# Nanobody mutations against a DUF302 domain-containing protein

The target is a DUF302 domain-containing protein from Acidithiobacillus.

Target sequence: MDNSLLAGLFHWYSPYDVAQTARQLEDALKVQGFTIFTHFDHSRAAQEVGYQMLPTEVLVFGNPKGGTPLMLAAPTLAIDLPSKILIRQDKNLTVEVFFNRRALK

Starting nanobody, numbered sequentially along the chain: QVQLQESGGGLVQAGGSLRLSCAASGRISSIIVMGWYRQAPGKERELVATIFANGNTYYADSVRGRFTIARDNAKNTVYLQMNSLNPEDTAVYYCNALFIDYSGLRPDEYWGQGTQVTVSS

Folding the sequences together gives this model.
Amino acid sequence: MDNSLLAGLFHWYSPYDVAQTARQLEDALKVQGFTIFTHFDHSRAAQEVGYQMLPTEVLVFGNPKGGTPLMLAAPTLAIDLPSKILIRQDKNLTVEVFFNRRALK
Amino acid sequence: QVQLQESGGGLVQAGGSLRLSCAASGRISSIIVMGWYRQAPGKERELVATIFANGNTYYADSVRGRFTIARDNAKNTVYLQMNSLNPEDTAVYYCNALFIDYSGLRPDEYWGQGTQVTVSS
């Protein structure tokens, strides 16, 4: 299997479809003390403007206890927080989950 | 650094049972998903079972109804109870975990070294 780290992204394969993967990850993150700030459904947004896009969702999540000390030490880090997870179906119908990995120093 | 340690593999007769354990240790962040994969000689590694931090589970069709995955969140340990084993279940079983650190900025994936399960007829 080809291990791709596109633009510093880490990815993981999900056995569920995109919508269910997003719900499972949201609930798992909440159990672990994270807040889900918002959620974007890019494929639905694309459909509303006349395009077809394979299922694509983004979760925006974080924990001020972890994020605030980082921003106090490096204020411009605020542009990269809170964190984001991309959940998408690829052209082979595989469901992938992407995170930033070692994206911040 | 996180380490995953599998245990519980071995030789068992067909129809028997084994329980695998996978314990996470080291500087552990929040575990989001844990699971088991297996690889038989000459075959590709395949997903066996997963468990999310919320308790929801997934099983491959080949093991559904025979295997059960469970998690002890306090110990960062996942278990795979394998019942009604048959020779087709013979493989090296690997534990896998997806972690995210407390800040939410450093996800990582870890694999154990594997434990051999051999089912004899």

Every structure here is predicted, and every binding outcome is computed from those structures rather than measured.

## S30T and N96Q

The nanobody with S30T in CDR1 and N96Q in CDR3 ranks about level with the start, which is retained. T30 rests against target Q32 as serine did. The longer Q96 hydrogen-bonds to target W12, but nanobody D108 loses its salt bridge to target R101, so gain and loss may cancel.

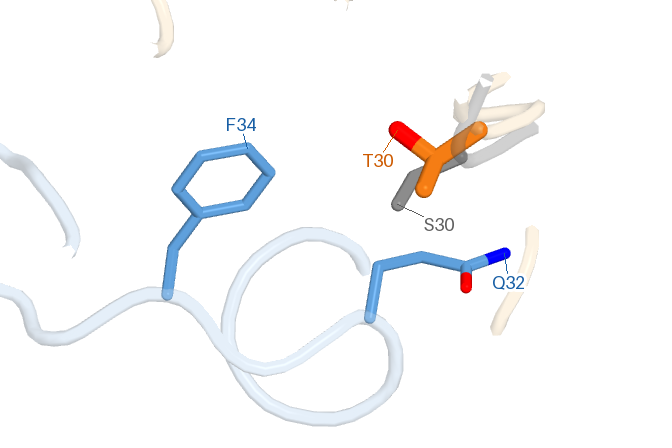
S30T beside target Q32 and F34, with the old side chain gray, the new one orange and target residues blue. Each close-up shows one of several predicted models, with close polar atoms joined by dashes; a bond that most other predictions lack is treated as absent in the text.

## S103V and P107M

S103V and P107M, both in CDR3, raise predicted affinity and give a new best design so far. V103 keeps serine's contacts with target G66 and L70 but offers them a nonpolar surface. Proline lay against target F99 and N100, whereas the flexible M107 reaches F10, I85 and F99 on the target's strands. Better hydrophobic packing is a plausible cause, though neither mutation is tested alone.

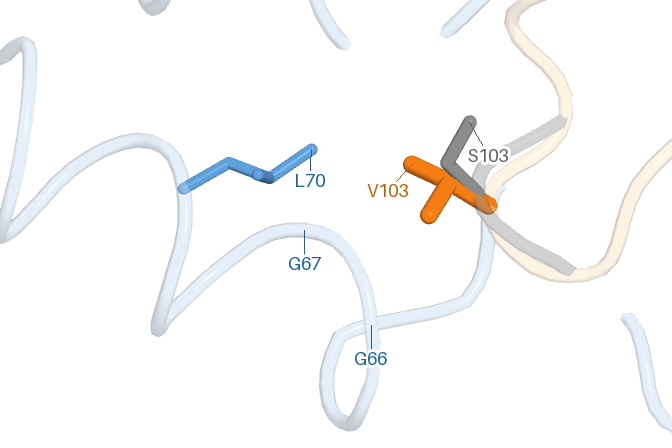
S103V with target G66, G67 and L70.

## Y58L and D101N

With Y58L in CDR2 and D101N in CDR3, the design ranks worse, and both are dropped. L58 still meets target P15 and Y16, and nanobody position 101 only grazes target F34 either way. Leucine may cover those rings less well than tyrosine, but the contacts offer no clear explanation.

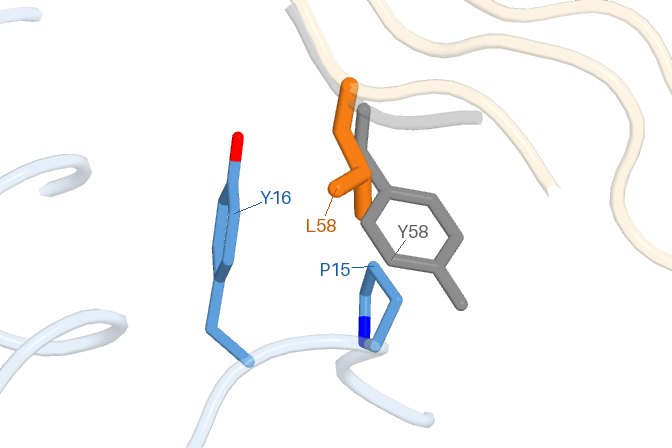
Y58L with target P15 and Y16.

## N54H and R106D

N54H in CDR2 and R106D in CDR3 outperform the best design so far in silico, and both are kept. H54 preserves asparagine's hydrogen bond to target Q24, adds one to the backbone of A28, and lies along the helix from Q24 to V31. R106 only brushed target F99, while D106 forms a salt bridge with target R101. A ring that can hydrogen-bond and a complementary charge could each contribute.

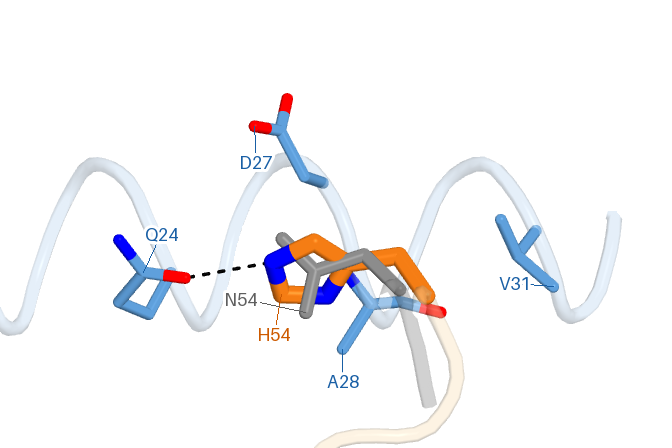
N54H with target Q24, D27, A28 and V31.

## N56M and M107V

Predicted affinity is far lower with N56M in CDR2 and M107V in CDR3, so neither is adopted. M56 stays against target Q24 but cannot make asparagine's hydrogen bond to Y16. The shorter V107 touches target F10 and F99 but no longer reaches I85, and its backbone hydrogen bond to R101 goes too. Either loss could matter.

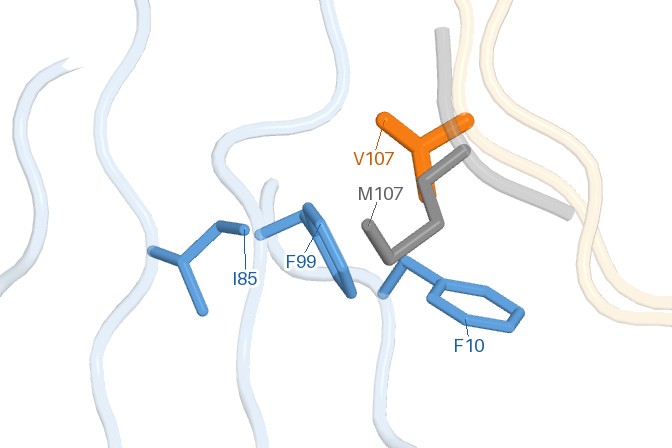
M107V with target F10, I85 and F99.

## I32F and V103I

I32F in CDR1 with V103I in CDR3 underperforms in silico and is set aside. F32 trades contact with target Q32 for L25, A28 and L29, while neighboring nanobody V33 leaves target W12. I103 meets target G66 and L70 just as valine did. The extra bulk may fit poorly, although the contacts do not show why.

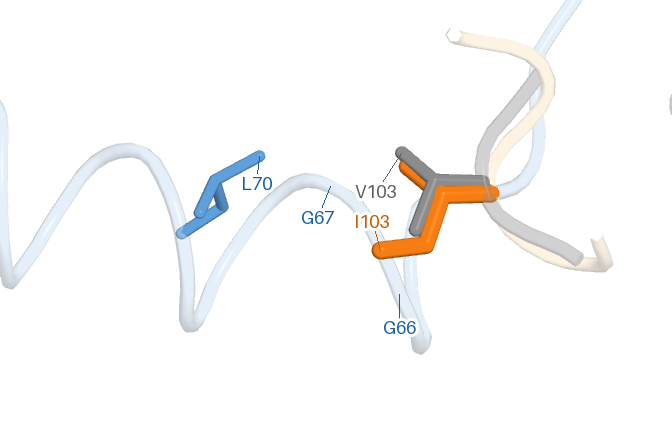
V103I with target G66, G67 and L70.

## Y102F and L105M

The CDR3 mutations Y102F and L105M are predicted to be tolerated, with no real gain, and the best design so far stands. F102 keeps the backbone hydrogen bond to target N63 and the packing on K65 and G66, suggesting that the hydroxyl is dispensable. M105 preserves leucine's contact with target L81 and its backbone pairing with R102, and also touches L104.

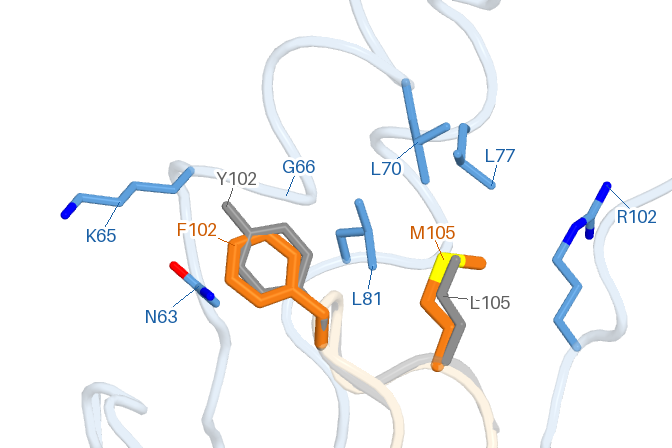
L105M and Y102F with target N63, K65, G66, L70, L77, L81 and R102.

## F52W and G104K

F52W in CDR2 and G104K in CDR3 leave predicted affinity about unchanged and are not carried forward. The larger W52 keeps target Y16 and Q24 and exchanges A28 for W12 and L25. K104 loses glycine's backbone hydrogen bond to target S83, and nanobody Y102 and V103 lose their hold on target N63, G66 and L70. Better aromatic packing may be masking a cost in CDR3.

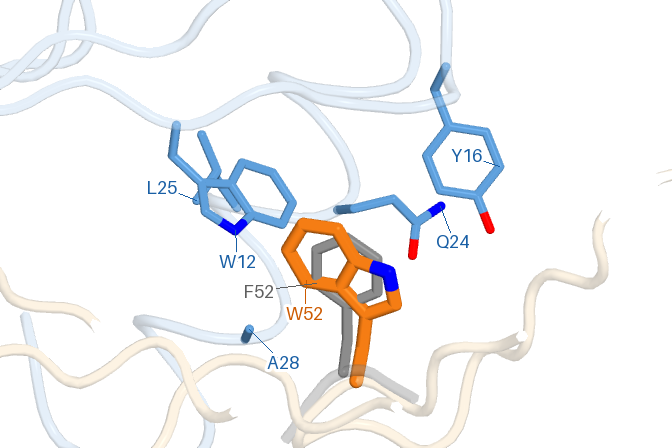
F52W with target W12, Y16, Q24, L25 and A28.

## L98S and D108Y

L98S with D108Y, both in CDR3, is predicted to be severely damaging and is discarded. Leucine covered target F10 and W12, whereas the small, polar S98 hardly reaches F10. Y108 lies against target R101 but lacks the charge for aspartate's salt bridge. Hydrophobic cover and charge pairing disappear together, so their shares are unknown.

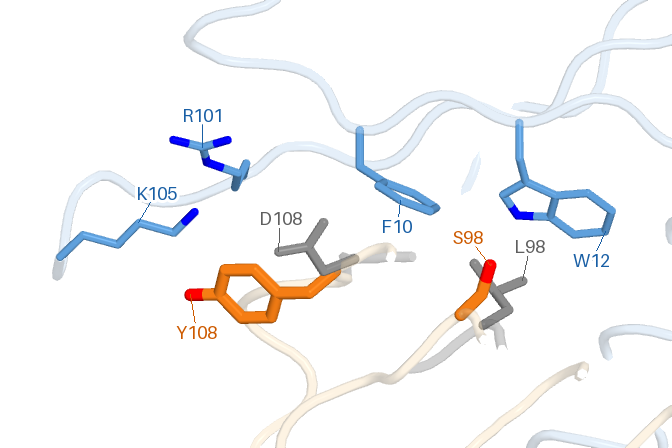
D108Y and L98S with target F10, W12, R101 and K105.

## H54Y and I100F

The design carrying H54Y in CDR2 and I100F in CDR3 ranks far worse and is rejected. Y54 touches target A28 and V31 but gives up histidine's hydrogen bonds to Q24 and the A28 backbone. F100 keeps isoleucine's contacts with target L29, F34 and F61 and adds F99. Nanobody L47, F52 and A53 also lose contacts, suggesting that the larger rings shift the pose.

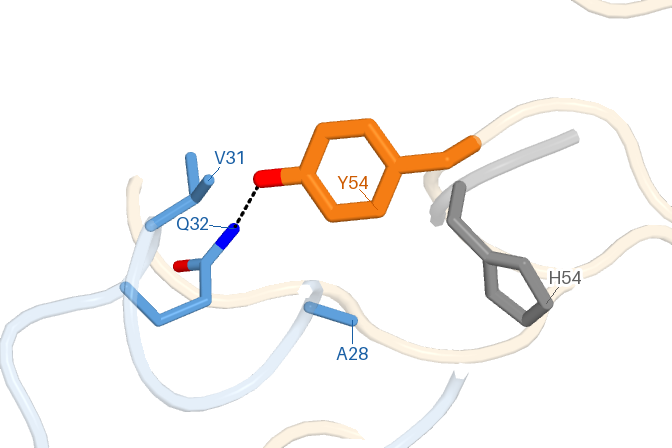
H54Y with target A28, V31 and Q32, the old binder laid onto the new pose.

## L98F and D101L

L98F and D101L in CDR3 are expected to reduce affinity, and neither is kept. F98 moves from target F10 and W12 to I85 and F99, while L101 loses even aspartate's faint contact with target F34. Further along the loop, Y102 and V103 lose contacts with target N63, G66 and L70. Either mutation may unsettle CDR3.

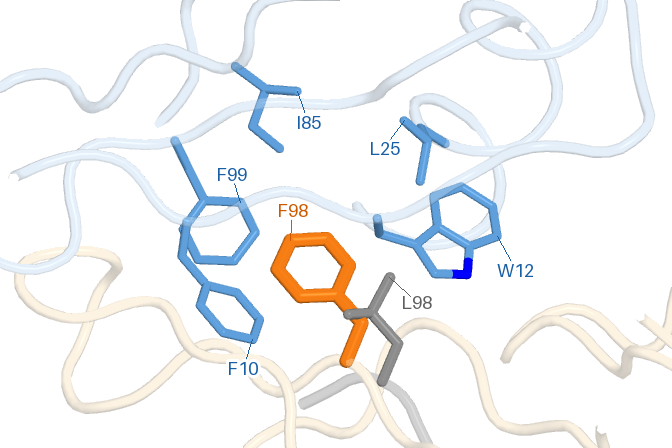
L98F with target F10, W12, L25, I85 and F99.

## T50F and A53V

T50F and A53V in CDR2 are predicted to be advantageous, and this becomes the best design so far. T50 had no stable target contact, but F50 reaches target W12, P15 and Y16, taking over surface from nanobody V33 and F52. V53 keeps target A28 and Q32 and adds V31. Both larger side chains plausibly fill spare room beside nonpolar surface.

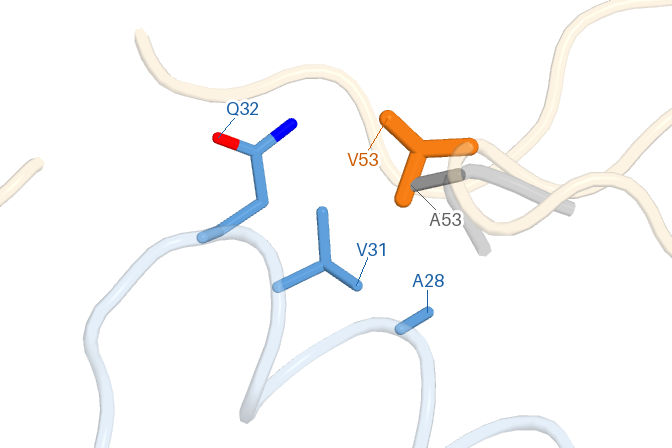
A53V with target A28, V31 and Q32.

## S30F and M107V

Combining S30F in CDR1 with M107V in CDR3 lowers predicted affinity, so both are dropped. F30 packs against target Q32 and F34, where serine barely reached Q32. V107 again falls short of target I85, and nanobody L105 and D106 lose their polar links to target R102 and R101. This repeated decline with valine suggests that methionine's length matters.

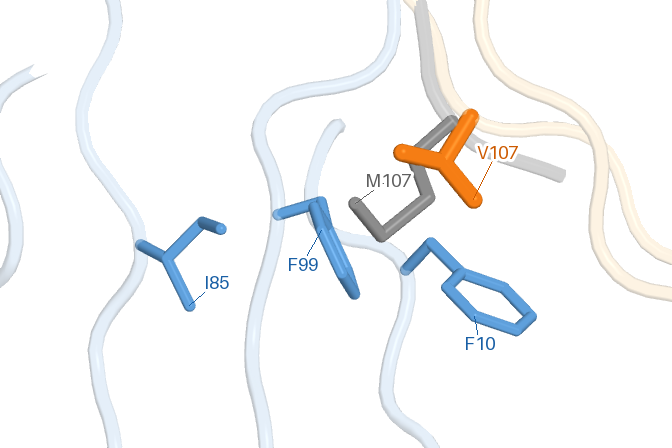
M107V with target F10, I85 and F99.

## I32V and G104H

I32V in CDR1 and G104H in CDR3 underperform by a wide margin in silico and are discarded. V32 keeps isoleucine's contact with target A28. H104 loses the backbone hydrogen bond to target S83 and only skims R102 and L104, while nanobody Y102 and V103 detach from target N63 and G66. A side chain here probably displaces the loop, though I32V may share the cost.

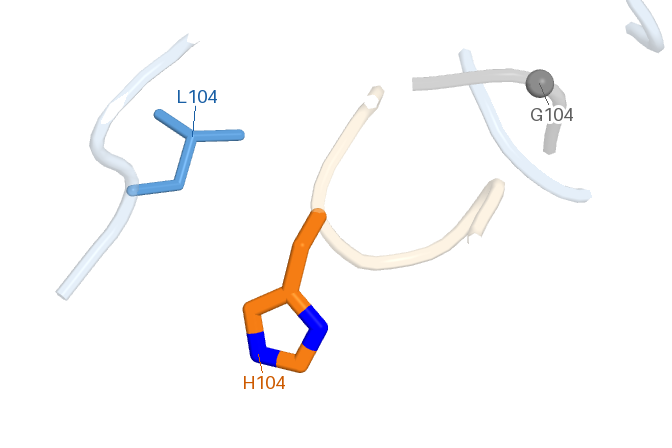
G104H with target L104, the old binder laid onto the new pose.

## F52Q and Y102F

With F52Q in CDR2 and Y102F in CDR3, the design ranks far worse and is not adopted. The complex cannot be modelled confidently, so its new contacts are unknown. Since Y102F was tolerated in another pairing, the likelier cause is replacing the F52 ring, which lay on target Q24 and A28, with a polar side chain.

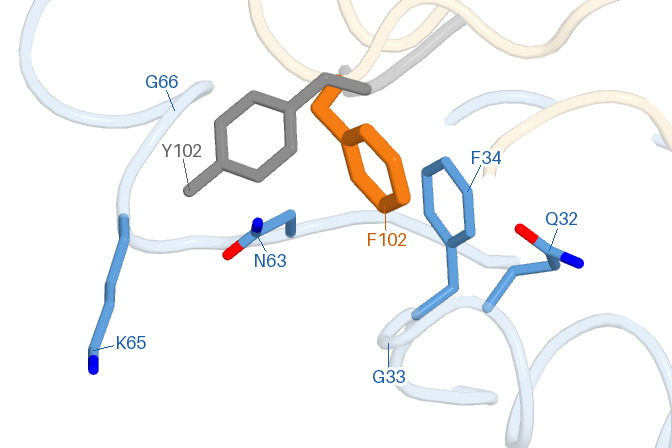
Y102F with target Q32, G33, F34, N63, K65 and G66.

## I31M and G104K

Predicted affinity falls with I31M in CDR1 and G104K in CDR3, leaving the best design so far in place. M31 retains the backbone hydrogen bond to target Q32. K104 again loses the bond to target S83, and its neighbors release target N63 and G66. Glycine seems to suit this spot, and the earlier neutral result with lysine may reflect compensation by F52W.

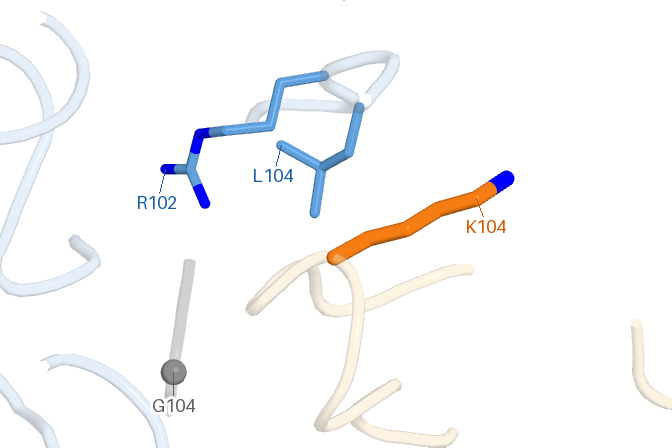
G104K with target R102 and L104, the old binder laid onto the new pose.

## I32P and D108G

I32P in CDR1 and D108G in CDR3 are expected to reduce affinity sharply and are rejected. Isoleucine rested on target A28, which P32 scarcely touches, and G108 cannot form the salt bridge to target R101. Proline restricts a backbone and glycine loosens it, so altered loop shapes may add to these losses.

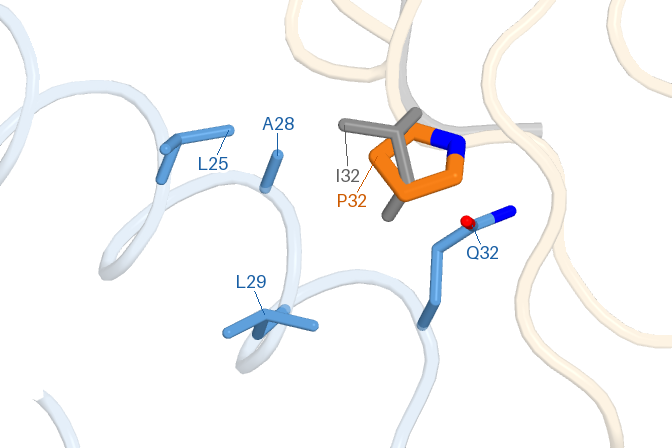
I32P with target L25, A28, L29 and Q32.

## F50H and L105I

F50H in CDR2 with L105I in CDR3 ranks about the same as the best design so far, which remains unchanged. H50 keeps a ring against target W12, P15 and Y16 and hydrogen-bonds to Y16, although nanobody T57 loses its own bond there. I105 gives up target L81 but retains L104 and the backbone pairing with R102. Both seem to preserve enough of the original chemistry.

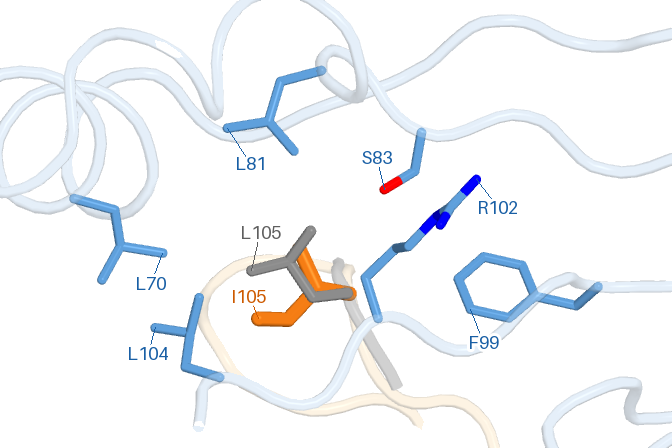
L105I with target L70, L81, S83, F99, R102 and L104.

## L105Q and E109G

The CDR3 pair L105Q and E109G gives far lower predicted affinity and is dropped. Polar Q105 still meets target L81 but loses L104 and the backbone pairing with R102. G109 has no side chain to cover target F10 and W12 as glutamate did, and nanobody L98 also leaves W12. Either mutation could loosen this end of the loop.

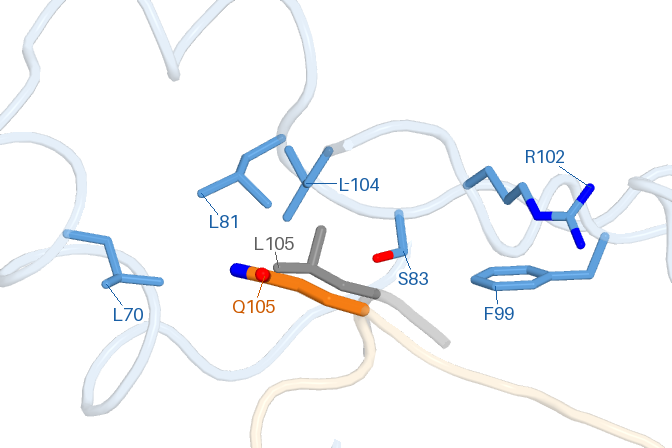
L105Q with target L70, L81, S83, F99, R102 and L104.

## The resulting design

The best design overall carries T50F, A53V, N54H, S103V, R106D and P107M. It ranks far better than the start, and its interface is predicted with confidence.

Final sequence: QVQLQESGGGLVQAGGSLRLSCAASGRISSIIVMGWYRQAPGKERELVAFIFVHGNTYYADSVRGRFTIARDNAKNTVYLQMNSLNPEDTAVYYCNALFIDYVGLDMDEYWGQGTQVTVSS

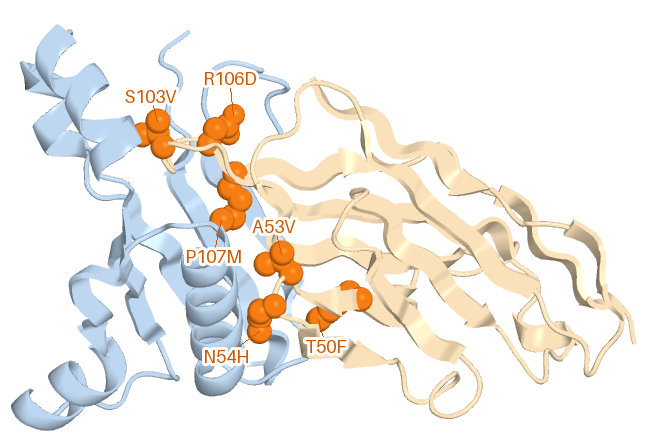
The whole final complex, with the target pale blue, the binder pale orange and side chains that differ from the start as orange spheres.

## What the target wants from a binder

The predictions favor an interface carried by CDR2 and CDR3, although paired mutations leave individual contributions uncertain. In CDR2, they favor a ring at 50 against target W12, P15 and Y16, and an aromatic at 52 beside the Q24–A28 helix. Valine at 53 and hydrogen-bonding histidine at 54 suit the same helix, while N56 and Y58 engage target Y16.

In CDR3, they favor leucine at 98 over target F10 and W12, isoleucine at 100 against L29, F34 and F61, an aromatic at 102 and valine at 103. Glycine at 104 best preserves the loop's backbone hydrogen bonds. Position 105 accepts leucine, methionine or isoleucine, and methionine at 107 is long enough to reach target I85. Aspartates at 106 and 108 complement target R101.

The predictions argue against polar replacements for nanobody F52, L98 or L105, shortening M107, removing the D108 or E109 side chains, and replacing I32. Added bulk looks useful where there is room, as at 50 and 53, but risky where it disrupts hydrogen bonds, as with tyrosine at 54 or histidine or lysine at 104.